The target is a response regulator receiver domain-containing protein from Sporomusa.

Target sequence: MYKLIVVDDEELERQAIRFIVDRYCPEISVVGEASDGALALQVAAQVQPDIVLMDIRMPEMTGLDAAKHMRAIVPEAKIIFLTASGNSNYVKDAANLGAADYMLEPVRPDKLVRSLHCITHSKLAEELTISANKFDIAGSIELLGKVAPLG

Starting binder: DIFDDLRERLRSSDDREERREIFREAFDLFQSNVREVRRASGGGSLSREVIESYKDGFDTFLFEYYDLQ

In silico complex, binder last:
Amino acid sequence: MYKLIVVDDEELERQAIRFIVDRYCPEISVVGEASDGALALQVAAQVQPDIVLMDIRMPEMTGLDAAKHMRAIVPEAKIIFLTASGNSNYVKDAANLGAADYMLEPVRPDKLVRSLHCITHSKLAEELTISANKFDIAGSIELLGKVAPLG
Amino acid sequence: DIFDDLRERLRSSDDREERREIFREAFDLFQSNVREVRRASGGGSLSREVIESYKDGFDTFLFEYYDLQ
């Protein structure tokens, strides 16, 4: 069970994300929410999330600044940034922080579910790649496609 | 379907902020109906089926909202 927190200053967005995750991502539990970056750091320290959904634009502390501090608290957590703006500087900064994904708001439910599914199944993909490298390098991508269940 | 009136309002709105308020109303309606079912029936299998029906209805509303935004 992967632990997820939602960081966004708008309650409606946090409610919508919780509904989507609860309905479509049975391997993920939303274990915390935060309305700003400082609260996000406190919540992350307490619950030790595996995944952080974070709005880049928040009052006082940006999501990028919060993510920098969060790396010290939960270094293995996968961070997905959400933003209303496609500003290329934010994309570059998110990439430099090693973000797992970067999405424009309003975040479409299918895109969110797809991104979360990729994150939760990347460990299986790594295991299949290691096995393929032991026996056959040429088939690793095909094995990932065949083993990843369609349901 | 408890969301039918809200869907009609959503589809006829040209304003992004107005659609967001309609979505808030739909979320409130969903939550209040789930709460009422749990209060009235105490969480048995019939109440779970009714709640799943509300989730299905809200799900279609939610996807339509995001398509319009």

All structures and outcomes here are computed predictions, not measurements.

Step 1 makes the change F63H in the binder's third helix, where F63 rests against the target's Y24 and P109. Assessed against the target, the variant shows a predicted gain in affinity and becomes the baseline. H63 touches the same residues, so the contacts alone do not explain the gain. A smaller, more polar ring may be a better neighbour for the tyrosine hydroxyl.

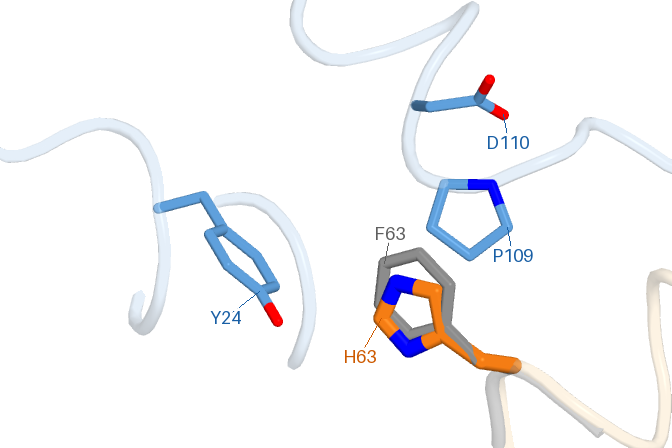
F63H, with the old side chain in gray, the new one in orange, and the target's Y24, P109 and D110 in blue. These views use one predicted model apiece and draw its polar contacts as dashes; the text follows the consensus of the predictions, so the two can differ.

Step 2 combines H63V with Q69Y. H63 lies against the target's Y24 and P109, while Q69, at the end of the binder, grazes the target's P106. With these changes, predicted affinity falls sharply. The variant has no reliable placement on the target, so there are no new contacts to read. Either change could be responsible, and neither is kept.

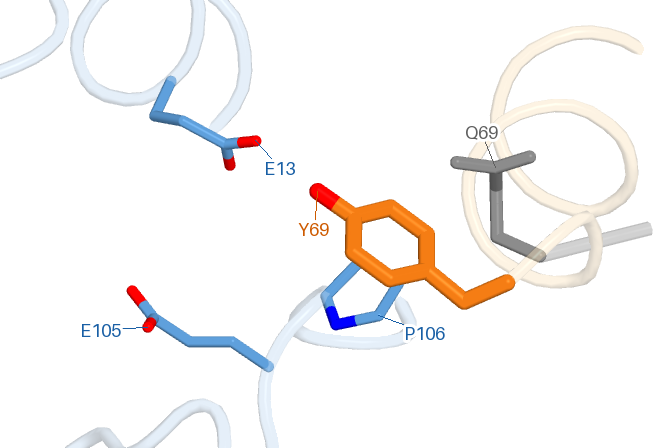
Q69Y beside the target's E13, E105 and P106.

Step 3 tries R20A and D56N. R20, in the binder's second helix, forms a salt bridge with the target's E10 and leans on its L12; D56, in the third, pairs with the target's R23. This binder is predicted to underperform the baseline by far, and its binding position is uncertain. Each change removes a charge that complements the target, which plausibly explains the loss, but their shares cannot be separated.

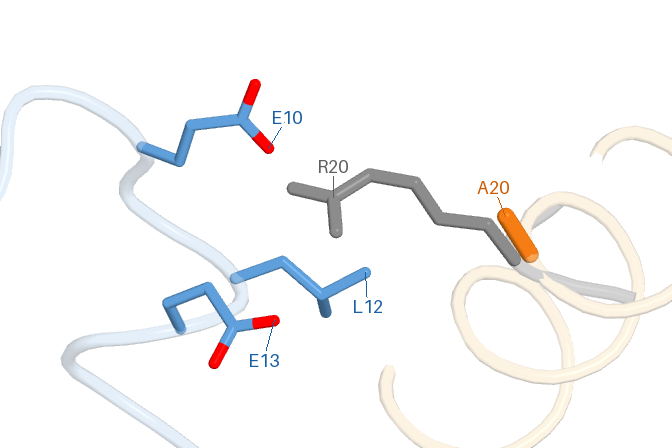
R20A with the target's E10, L12 and E13.

Step 4 makes V37T, at a second-helix position with no lasting target contact. The computed result is a loss in affinity, so valine stays. T37 makes no lasting contact either, but the binder's Y66 loses touch with the target's V107. The effect looks indirect: replacing a methyl group with a hydroxyl may disturb the binder's own packing.

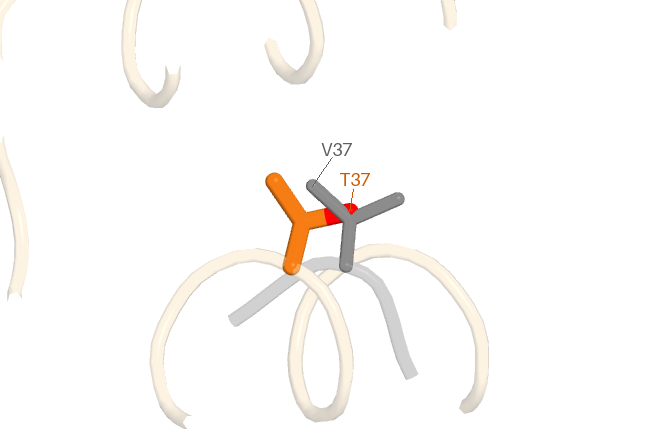
V37T, with no target residue near enough to draw.

Step 5 pairs R24D with L62M. R24 lies against the target's L12, and L62 nestles among the target's F19, I20 and P109. Expected affinity drops steeply, with no dependable complex to inspect, and the pair is discarded. Aspartate reverses a charge and shortens the side chain, while methionine changes the shape offered to a hydrophobic patch. Either might spoil the fit.

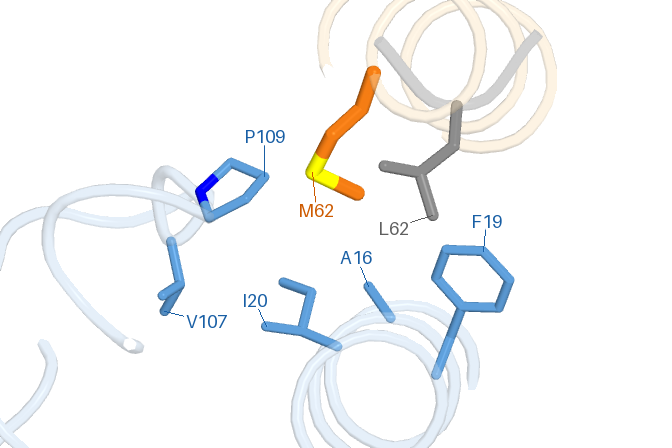
L62M among the target's A16, F19, I20, V107 and P109.

Step 6 introduces F27K and K55R. F27, in the second helix, covers the target's L12, Q15 and A16, whereas K55 only brushes the target's F19 and R23. The variant is predicted to trail the baseline badly and cannot be placed with confidence. Putting a charge on a largely nonpolar surface makes F27K the likelier cause, though it is not tested alone.

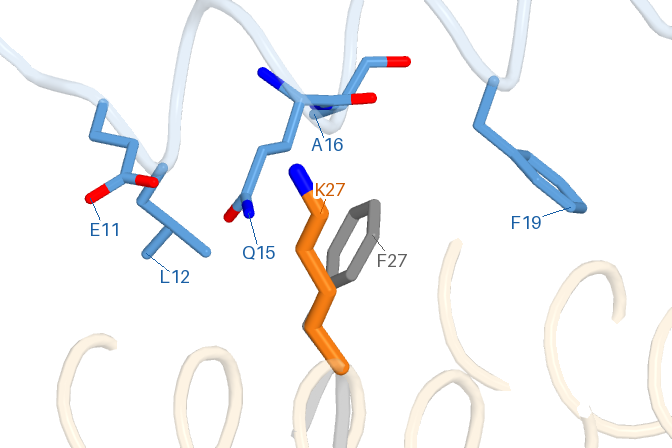
F27K, laid onto the earlier design's pose, near the target's L12, Q15, A16 and F19.

Step 7 combines F27N with Y66I. F27 sits over the target's L12, Q15 and A16, and Y66, late in the third helix, lies along the target's P106, V107, R108 and P109. The prediction is a large loss in affinity, with no trustworthy binding arrangement. Both changes replace a broad aromatic ring with something smaller, probably leaving less surface to bury. The baseline still carries only F63H.

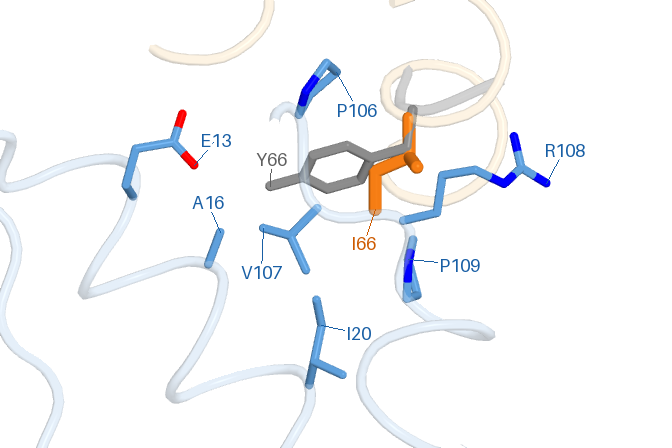
Y66I, overlaid on the earlier design's pose, with the target's P106, V107, R108 and P109.

Step 8 makes Q69K alone, replacing the terminal glutamine that skims the target's P106. Modelled affinity falls a long way, and the change is dropped. No convincing complex emerges, and so light a contact does not explain so large a loss. Since Q69Y was also part of a losing variant, this position may be more sensitive than it looks.

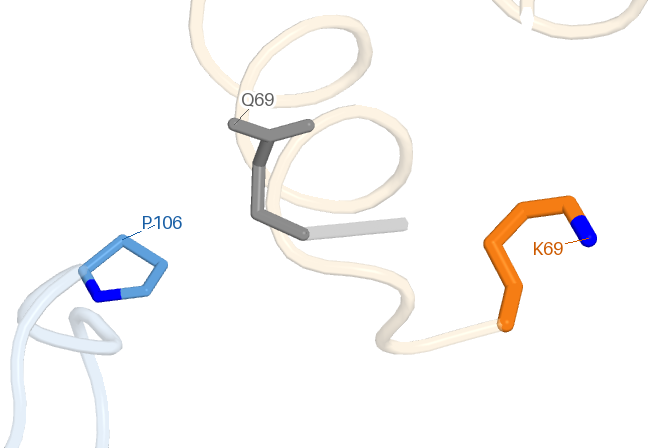
Q69K, placed on the earlier design's pose, beside the target's P106.

Step 9 changes the second helix with R16F and F23T. R16 just reaches the target's P106, and F23 presses on the target's L12 and A16. This binder is expected to fall far short of the baseline. F16 has no persistent contact, and T23 keeps the target's L12 but loses A16. Elsewhere, the binder's R24 gains a salt bridge to the target's E10, and the binder's L62 trades the target's P109 for A16. Threonine may be too small to fill the ring's space, letting the interface shift, although R16F could contribute.

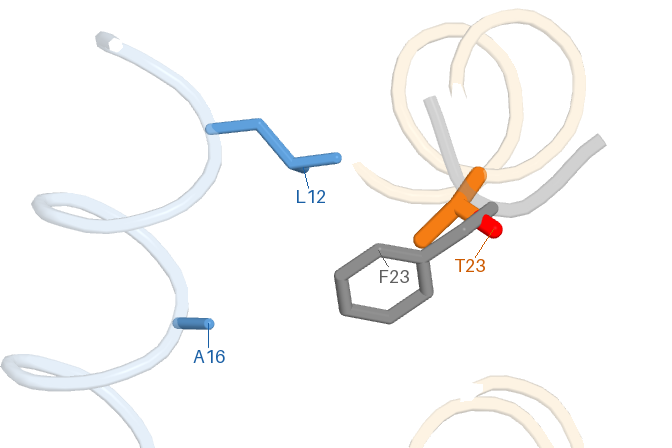
F23T facing the target's L12 and A16.

Step 10 tries E36A and F58M. E36, in the second helix, has no regular target contact, while F58, in the third, meets the target's F19. The variant shows a computed gain in affinity, and both changes join F63H in the baseline. M58 still meets F19 and A36 remains unengaged, so the contacts offer no clear explanation. Flexible methionine may fit the target's ring more easily, or alanine may stabilize its helix.

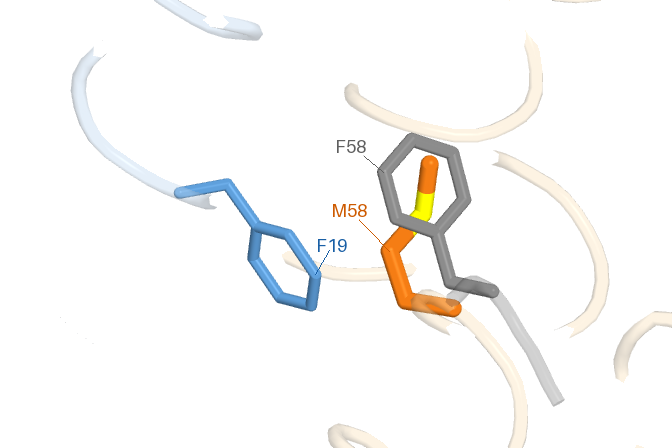
F58M next to the target's F19.

Step 11 makes H63V on its own. In this baseline, H63 rests on the target's Y24. Predicted affinity falls sharply, so histidine stays. V63 holds no steady contact, suggesting that a short, branched side chain cannot reach where either ring could. This change may therefore have been enough to cause the loss in step 2.

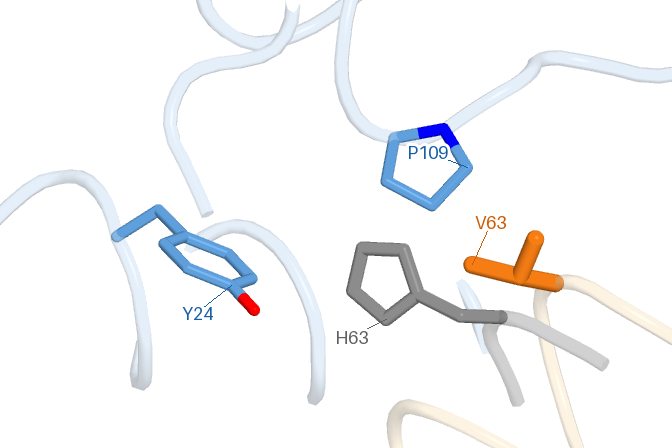
H63V with the target's Y24 and P109.

Step 12 makes D56S, replacing an aspartate that forms a salt bridge with the target's R23. The binder roughly matches the baseline in predicted affinity, and the change is not adopted. S56 only grazes R23, and the binder's D59 stops packing against that arginine. The bridge from position 56 thus seems dispensable, which casts suspicion on R20A in step 3 without proving the case.

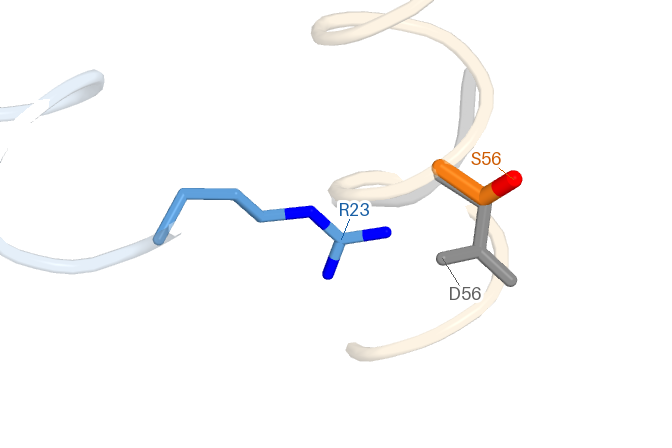
D56S beside the target's R23.

Step 13 tries D56E, lengthening the same partner of the target's R23 while keeping its charge. The prediction shows essentially no change in affinity, and D56 remains. E56 makes only glancing contact with R23, while the binder's Q31 gains a hydrogen bond to the target's Q15. Again the bridge seems to add little, perhaps because water competes well for these charges.

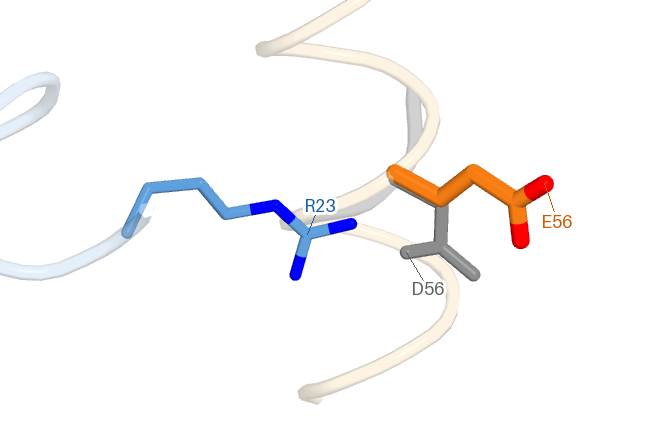
D56E beside the target's R23.

Step 14 combines M58K with L62I. M58 touches the target's F19, and L62 contacts the target's F19, I20 and P109. Computed affinity plunges, leaving no credible bound position, and neither change is kept. Lysine brings a charge to a hydrophobic patch, and isoleucine moves the side chain's branch closer to the backbone. Either could disrupt the packing.

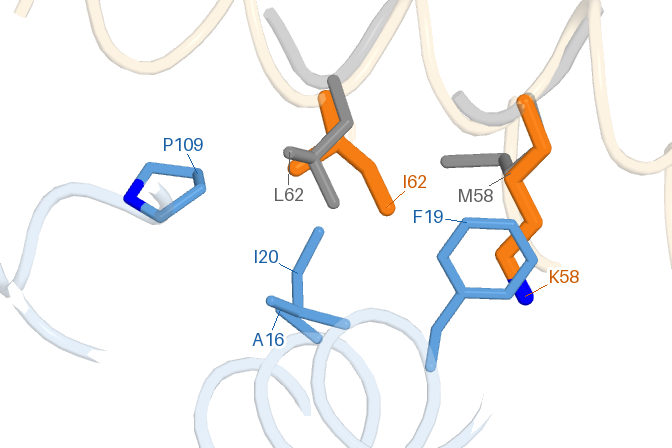
L62I and M58K with the target's A16, F19, I20 and P109.

Step 15 makes D59A and F61V in the third helix. D59 lies against the target's F19, R23 and Y24, with a salt bridge to R23 and a hydrogen bond to Y24; F61 has no sustained target contact. This binder is predicted to outbind the baseline, and both changes are carried forward. A59 still touches F19 and R23 but gives up the polar bonds, and the binder's H63 now hydrogen bonds to the target's Y24. Alanine may favor the helix and avoid the cost of partly burying a charge, though F61V could also act through the binder's fold.

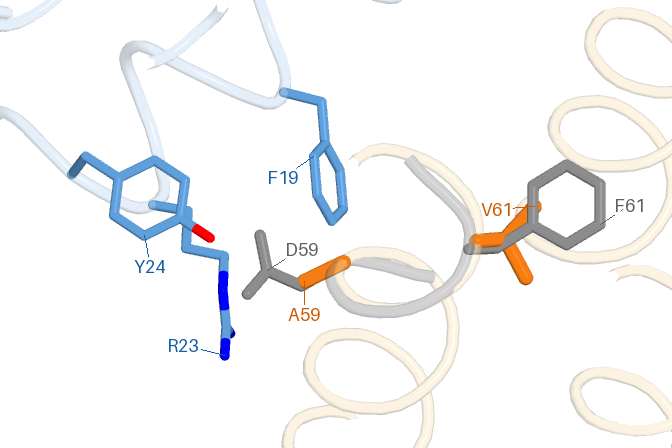
D59A and F61V with the target's F19, R23 and Y24.

Step 16 makes L62Y, at the leucine seated among the target's F19, I20 and P109. The modelled outcome is a large loss in affinity, so leucine stays. Y62 keeps I20 and P109, exchanges F19 for the target's A16, and hydrogen bonds to the backbone of the target's V107. Meanwhile, the binder's H63 loses its bond to the target's Y24, and the binder's Y66 touches the target's R108 but loses its backbone hydrogen bond there and its contact with P109. The larger ring probably displaces its neighbours, costing more than its new bond returns.

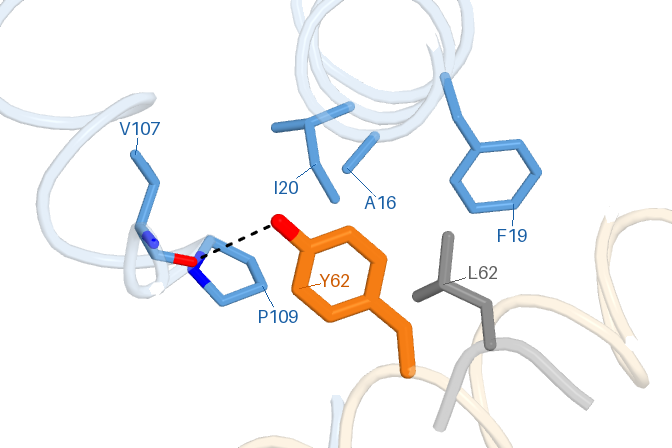
L62Y among the target's A16, F19, I20, V107 and P109.

Step 17 pairs G43N, in a binder loop, with S53R, in the third helix. Neither original residue steadily touches the target. Predicted affinity stays about where it was, and the baseline is retained. The new residues do not engage the target either, which probably explains the lack of effect.

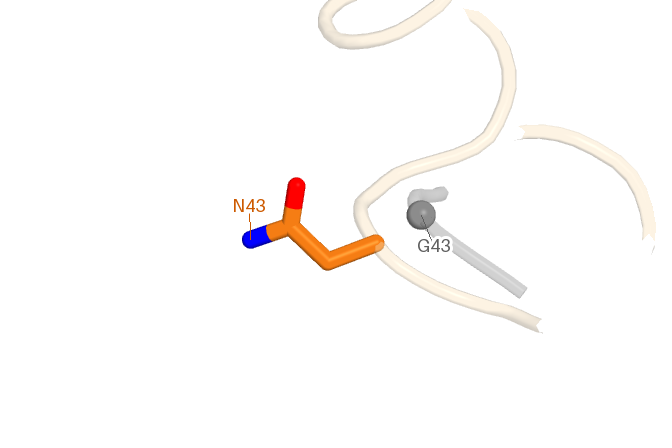
G43N, with no target residue close enough to show.

The best design overall carries E36A, F58M, D59A, F61V and F63H. It is predicted to bind far better than the starting binder, and its interface is modelled with confidence.

Final binder: DIFDDLRERLRSSDDREERREIFREAFDLFQSNVRAVRRASGGGSLSREVIESYKDGMATVLHEYYDLQ

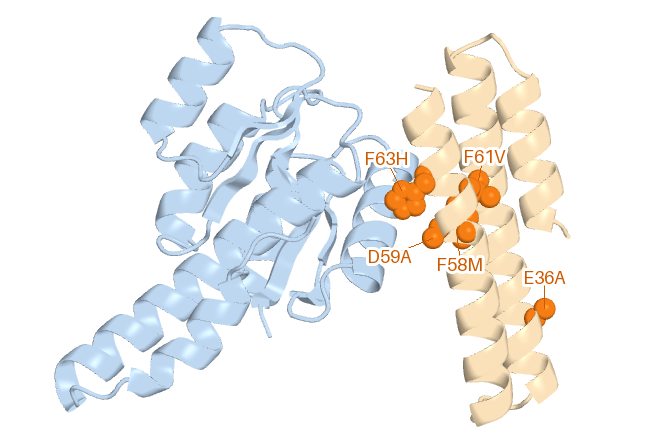
The whole final complex, with the target in pale blue, the binder in pale orange, and side chains that differ from the start as orange spheres.

The predictions favor a binder that covers the target's hydrophobic surface with two helices. On the binder's second helix, aromatic F23, F27 and F30 together cover the target's L12, A16 and F19. The binder's R20 and R24 also rest on L12, and R20 offers a positive charge to the target's E10 and E13. The case for these side chains comes from contacts and paired changes, and F30 is untested.

On the binder's third helix, the predictions favor a nonpolar residue such as methionine at 58 against the target's F19, and leucine at 62 among the target's F19, I20 and P109. They prefer histidine at 63, which can reach and hydrogen bond to the target's Y24, and support keeping tyrosine at 66 along the target's P106 to P109 stretch. A small alanine suits binder position 59, at least alongside V61, and salt bridges to the target's R23 appear individually dispensable.

The predictions argue against tyrosine at binder position 62, valine at 63, lysine at 69 and threonine at 37. Less directly, they also discourage shrinking the binder's rings at 23, 27 and 66, or placing a charge at 27 or 58, where the target presents a largely nonpolar surface.